Mutating a nanobody against a Streptomyces acyl carrier protein

Target, a putative acyl carrier protein from Streptomyces: MSTFTLDDLRTMLREGAGVDDSVDLDVPILDTPFSSLGYDSLAMLEIAARIEQQLGVHVPDELVERLTTPRAVLEYVGRHLAEVA

Starting nanobody, numbered sequentially along the chain: QVQLQESGGGLVQAGGSLRLSCAASGSNVSSFVMDWDRQAPGKQRELVATIYTTGITFYADSVKGRFTISRDNAKNTVYLQMNSLKPEDTAVYYCNAARVGETGYSAEYWGQGTQVTVSS

This is the structural model for those sequences.
Amino acid sequence: MSTFTLDDLRTMLREGAGVDDSVDLDVPILDTPFSSLGYDSLAMLEIAARIEQQLGVHVPDELVERLTTPRAVLEYVGRHLAEVA
Amino acid sequence: QVQLQESGGGLVQAGGSLRLSCAASGSNVSSFVMDWDRQAPGKQRELVATIYTTGITFYADSVKGRFTISRDNAKNTVYLQMNSLKPEDTAVYYCNAARVGETGYSAEYWGQGTQVTVSS
């Protein structure tokens, strides 16, 4: 069963954009805005590209700004994983 | 526990419009990814439209431009406005609510469905 979890996203954040020294991604972050975790627009575009590369889920650039929390990303990706051919 | 009740289905002539409602109780619709799905006799259930907790919407290609999903948090209700209806839109339409947690989708609730019949 293809699922995309918060731990999967944590891995992408660490490997793709990195982690601010002052931020702990291992605490409850599901509803914490990415901006509060130290990720700007460019970082989120890189994460969206990684999602497409690794999972086949397209995230239009114009929607990236609206996926402001890990929960929003998990919702979008999880729904679209069921639709990937 | 979340309960969903669809309403607004019926018989309509091709080219007409209907508005489906999905009234929720037990929790706020704003906390869920909300879908409308449909199933015609002898066919697989198919996703029609989604509204995410963020307000982002998604539509199946077959309904883009004709159907609109929306949410009224004050009434705890999700709607599907269906315009320019075609006979191939005939189906039972189901409302679905899904909760997302750290391990992905953690809960899913379905309504009983409402029949939409589009006559030519």

All structures and binding outcomes here were predicted by computer rather than measured.

1. I56V+F58Y changed CDR2, where I56 lay against the target's L63, R66 and L67, and F58 against its H80. Predicted affinity stayed about level, so the starting design remained the incumbent. The shorter V56 kept only R66, while Y58 reached both Y76 and H80 on the target. The binder's Y52 lost its hydrogen bond to H80, so gains and losses may have cancelled.

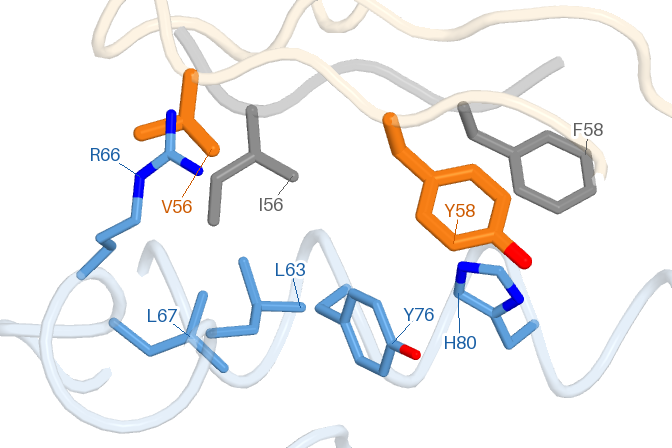
I56V+F58Y, with old side chains in gray, new ones in orange, and target residues L63, R66, L67, Y76 and H80 in blue. Each close-up shows one of several predicted models, with close polar atoms joined by dashes; some don't hold up in repeat predictions, and the text doesn't count them.

2. F58Y alone added a hydroxyl to the ring touching the target's H80. The modelled interaction was essentially unchanged, and the incumbent stood. Y58 met H80 just as phenylalanine had, with no new partner for its hydroxyl.

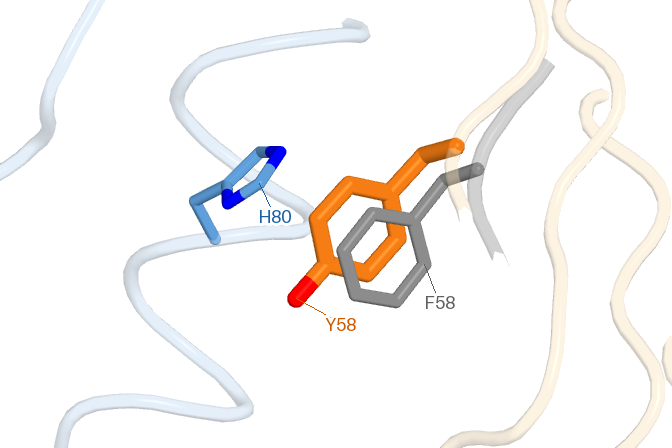
F58Y beside target H80.

3. Y52L+A98L replaced a CDR2 tyrosine that contacted the target's E75, Y76 and R79 and hydrogen-bonded to H80, and a CDR3 alanine with no steady contact. Predicted affinity was much higher, and this variant became the incumbent. L52 retained E75 and Y76, while L98 only grazed R79. The binder's I56 and F58 now reached Y76, and the T54 backbone bonded to the target's R66. Removing the bulky ring may have let CDR2 settle closer, though neither mutation was tested alone.

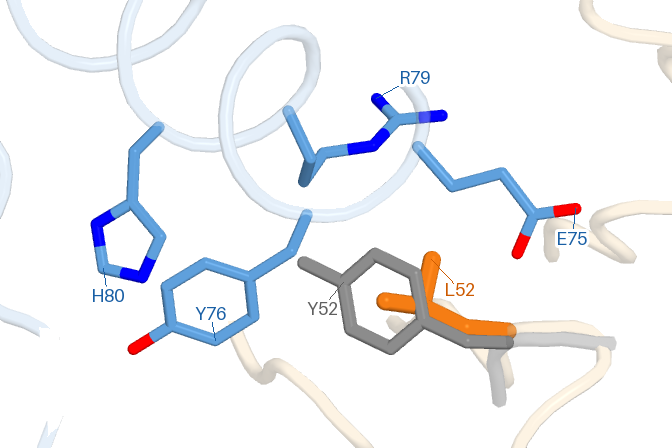
Y52L with target E75, Y76, R79 and H80.

4. V33P+V100L altered CDR1's V33, which touched the target's E75, and CDR3's V100, which rested on L74 and E75 and made a backbone hydrogen bond to R71. The pair was computed to be highly unfavorable and was dropped. No reliable binding arrangement emerged. Proline may have distorted the backbone, or leucine may have fitted poorly.

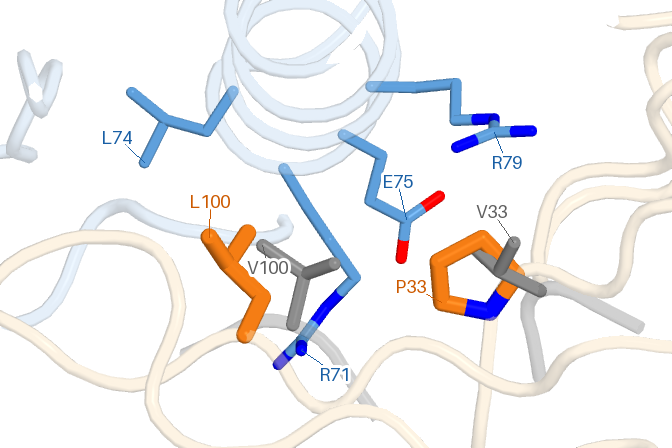
V100L and V33P near target R71, L74, E75 and R79.

5. T50L+L52H+G55F changed three CDR2 residues: T50 contacted the target's R79, L52 its E75 and Y76, and G55 brushed R66. These mutations were predicted to diminish binding sharply and were discarded. The nanobody could not be placed with confidence, so crowding from the added bulk is only a guess.

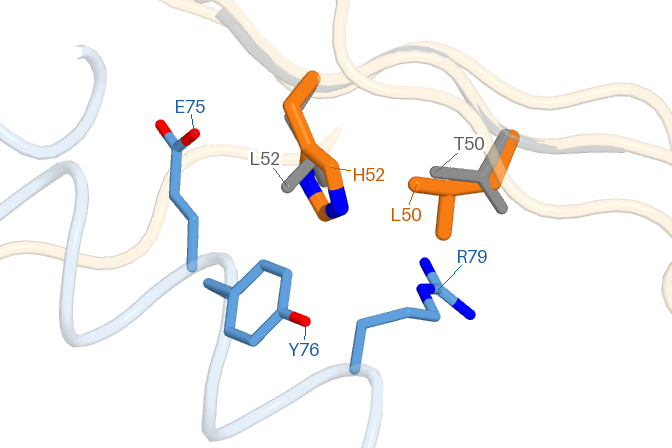
L52H and T50L, laid onto the earlier design's pose, with target E75, Y76 and R79.

6. L98G+V100S+Y105F changed CDR3, where L98 and Y105 lightly touched the target's R79, and V100 sat on L74 and E75. The modelled interaction got much weaker, leaving the incumbent in place. G98 had no steady contact, but F105 packed on R79, and S100 kept valine's contacts while adding a hydrogen bond to the E75 backbone. The contacts explain little, though a floppier, less hydrophobic loop could be responsible.

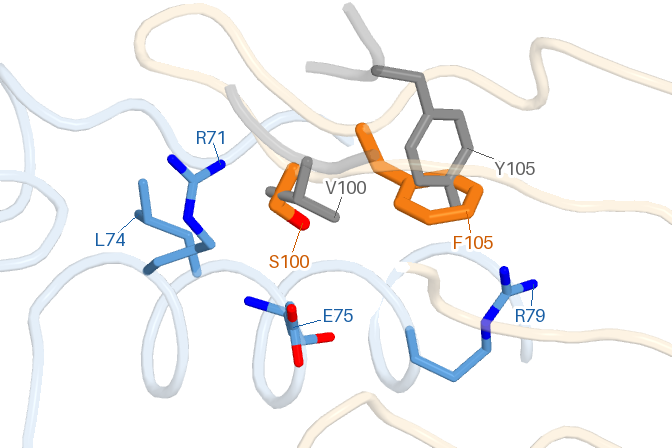
V100S and Y105F with target R71, L74, E75 and R79.

7. T50I+L98P+T103S replaced T50 and L98, both beside the target's R79, and CDR3's T103, which lay on the target's T5. The combination was expected to hurt badly and was not kept. No trustworthy complex was obtained. Proline at the base of CDR3 might have disrupted its shape, but the three effects could not be separated.

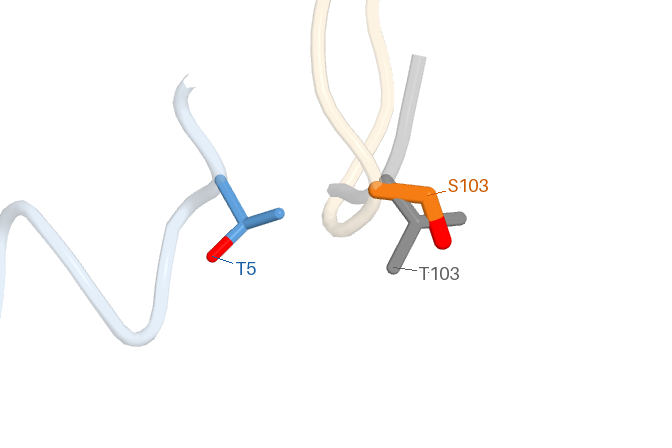
T103S beside target T5.

8. T50A+V100I+G101P changed T50, against the target's R79, V100, against L74 and E75, and G101, which skimmed L30, R71 and L74. Predicted affinity was far lower, and the incumbent held. A50 and P101 made no steady contacts, and I100 kept only E75. The nanobody shifted, gaining a salt bridge from its D37 to R79, but that apparently did not offset the looser CDR3 fit.

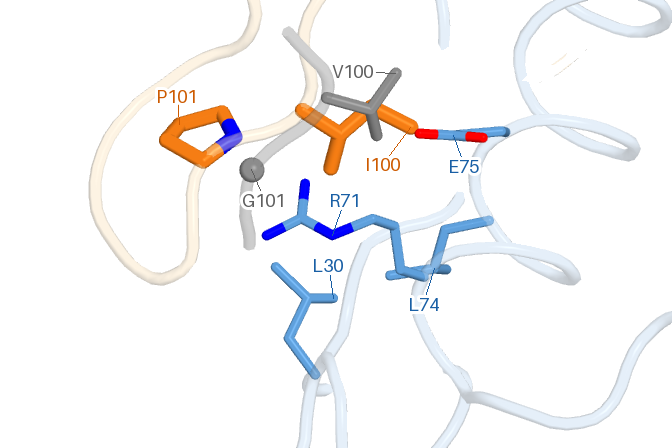
V100I and G101P with target L30, R71, L74 and E75.

9. Y105V shrank a CDR3 residue that had only fleeting contact with the target's R79. It was computed to be roughly neutral and was not adopted. V105 rested on the target's G78, and the nanobody moved, forming the D37 salt bridge while L52 lost the target's Y76. The aromatic ring seemed dispensable.

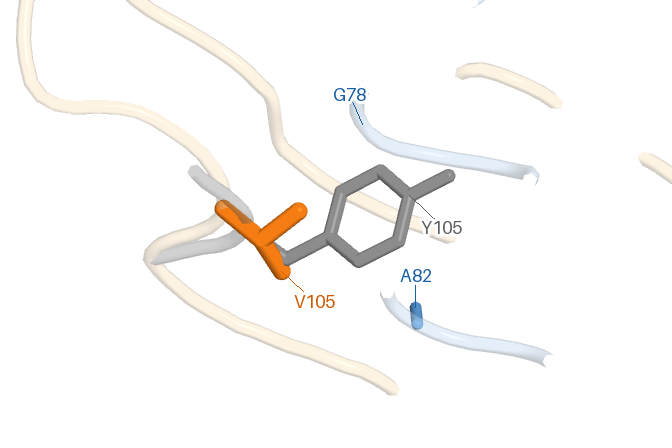
Y105V, with the old binder laid onto the new pose, near target G78 and A82.

10. G55P+F58V replaced G55, at the edge of the target's R66, and F58, which contacted Y76, R79 and H80. Predicted binding hardly changed, so the incumbent stayed. P55 had no steady partner, and V58 touched the target's L63 and Y76. The nanobody again shifted toward D37 pairing with R79, perhaps compensating for the lost ring.

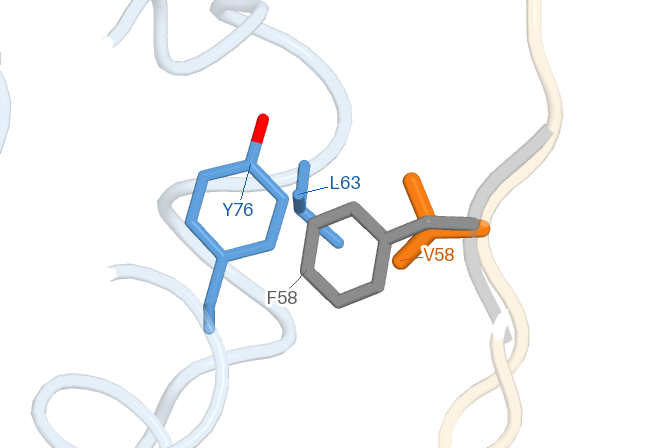
F58V, with the old binder laid onto the new pose, near target L63 and Y76.

11. F58Y was tried again, now with L52 and L98 present and F58 lying against the target's Y76, R79 and H80. It was predicted to boost binding and became the incumbent. In a shifted pose, Y58 packed on the target's L63, Y76 and H80 and hydrogen-bonded to H80, while the binder's V33, D35 and D37 engaged R79. In variant 2, Y52 had already supplied a bond to H80, so its removal may have given the new hydroxyl a role.

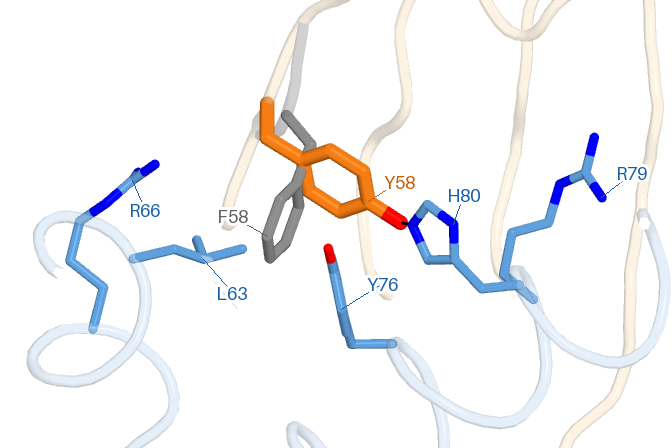
F58Y, with the old binder laid onto the new pose, among target L63, R66, Y76, R79 and H80.

12. E102N shortened and neutralized a CDR3 residue that packed on the target's L6 and L30 and shared a backbone hydrogen bond with L6. The modelled interaction weakened greatly, and the mutation was rejected. N102 preserved both L6 contacts but missed L30. Glutamate's longer carbon chain probably mattered, although its charge may also have contributed.

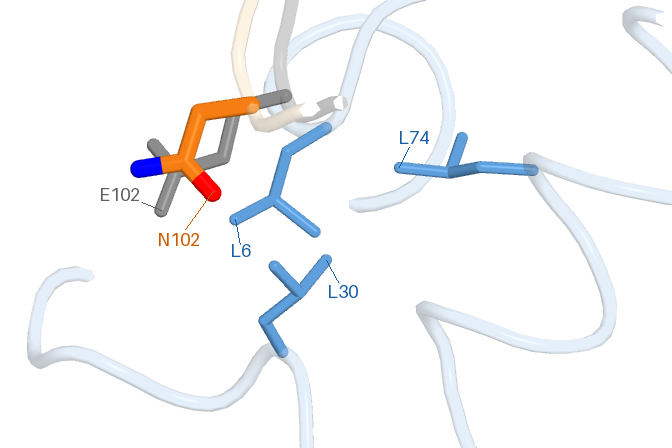
E102N with target L6, L30 and L74.

13. I56L+E102G changed I56, now touching only the target's R66, and the same glutamate on L6 and L30. Predicted affinity fell steeply, so neither was retained. L56 still met R66, whereas G102 kept nothing but the backbone bond. Together with variant 12, this suggested that the glutamate side chain was important.

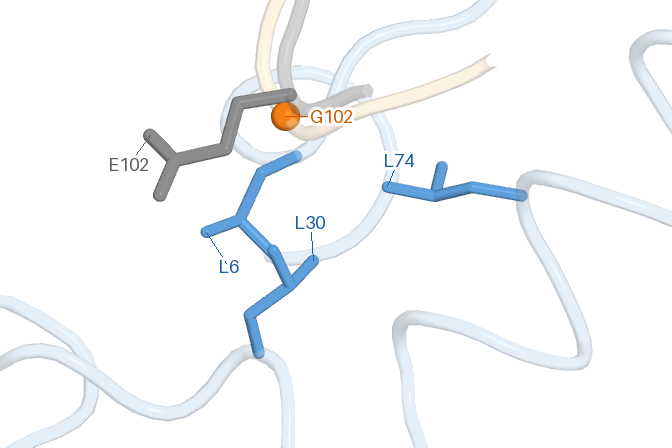
E102G with target L6, L30 and L74.

14. L52I+T57D altered CDR2's L52, now against the target's A72, and T57, whose backbone bonded to R66. The variant was computed to be strongly unfavorable and was set aside. Yet I52 added contact with the target's E75, and D57 added a salt bridge to R66. These contacts did not account for the result.

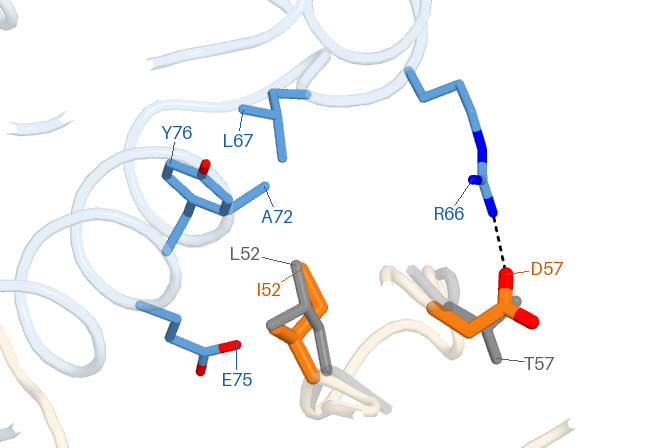
L52I+T57D with target R66, L67, A72, E75 and Y76.

15. L52I+G101D again replaced the leucine on the target's A72, along with the glycine grazing L74. This pair was also expected to hurt considerably, and the incumbent remained. I52 touched A72 and E75, D101 hardly met L74, and the binder's K64 lost its salt bridge to the target's E62. Isoleucine's branching near the backbone may have fitted poorly in both variants, but it was never tested alone.

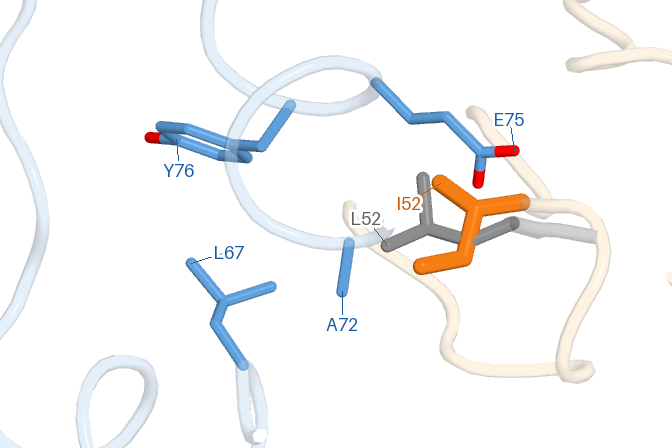
L52I with target L67, A72, E75 and Y76.

16. T54D+I56V+Y105P changed T54, which had no steady contact, I56 on the target's R66, and Y105, now on the target's A82. Predicted affinity was higher, making this the incumbent. D54 brushed the target's A72, V56 kept R66, and P105 settled on G78. Proline may have steadied CDR3 and suited the flat patch at a helical glycine, but no single mutation could be credited.

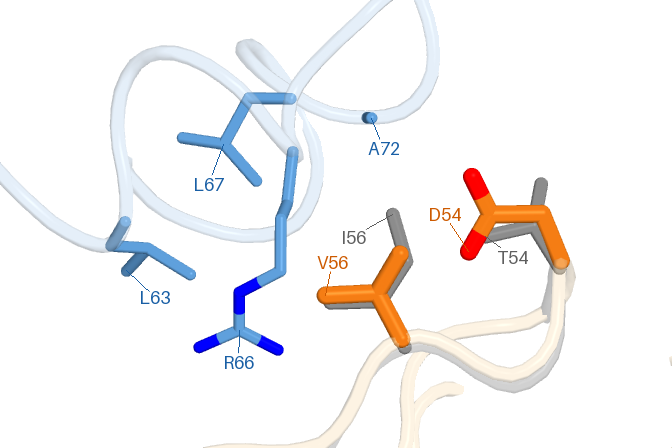
I56V and T54D with target L63, R66, L67 and A72.

17. D35A+A107T removed a CDR1 aspartate salt-bridged to the target's R79 and enlarged a CDR3 alanine with no steady contact. The modelled interaction got far weaker, and both were dropped. A35 still touched R79 but could not pair with its charge, and T107 found no partner. The binder's E102 also lost its backbone bond to L6, and P105 left G78. The missing salt bridge was a likely cause, though T107 may have disturbed the loop.

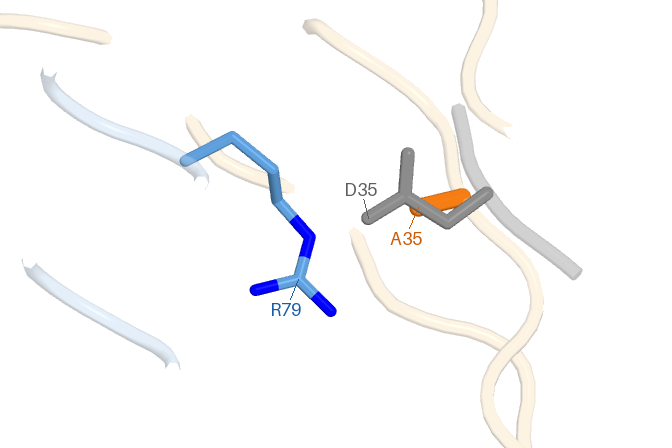
D35A beside target R79.

The best design was variant 16, carrying Y52L+T54D+I56V+F58Y+A98L+Y105P. Its interface was modelled with confidence, and its predicted affinity was far higher than at the start.

Final nanobody: QVQLQESGGGLVQAGGSLRLSCAASGSNVSSFVMDWDRQAPGKQRELVATILTDGVTYYADSVKGRFTISRDNAKNTVYLQMNSLKPEDTAVYYCNALRVGETGPSAEYWGQGTQVTVSS

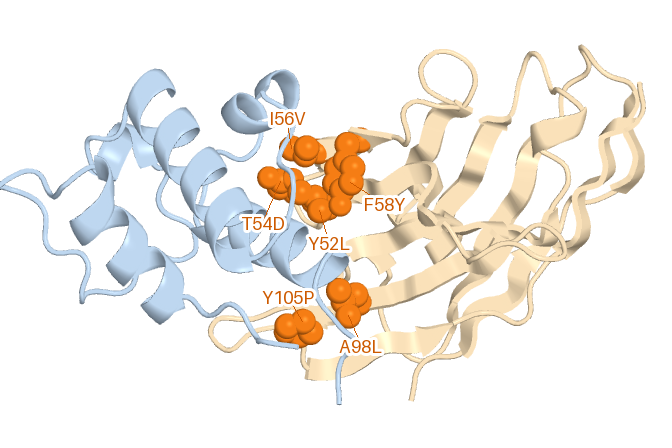
The final complex, with the target in pale blue, the binder in pale orange, and side chains that differ from the start as orange spheres.

The predictions favored a binder covering the target's helical face from E62 to H80, with CDR3 reaching the target's L6 and L30. There, the clearest preference was for a long glutamate at binder position 102. Aspartate at 35 appeared suited to the target's R79, while V33, T53 and V100 surrounded its E75. Leucine at 52, by the target's A72, worked together with tyrosine at 58, against L63, Y76 and H80. Compact nonpolar residues sufficed at 56 and 105, facing the target's R66 and G78.

The predictions argued against shortening E102 and, less directly, against removing D35's charge or putting isoleucine at 52. Every variant that altered T50, V100 or G101 also fared much worse, though always alongside other mutations. Extra hydrogen bonds or salt bridges did not guarantee higher predicted affinity, and a mutation that was neutral in one background could be favorable in another.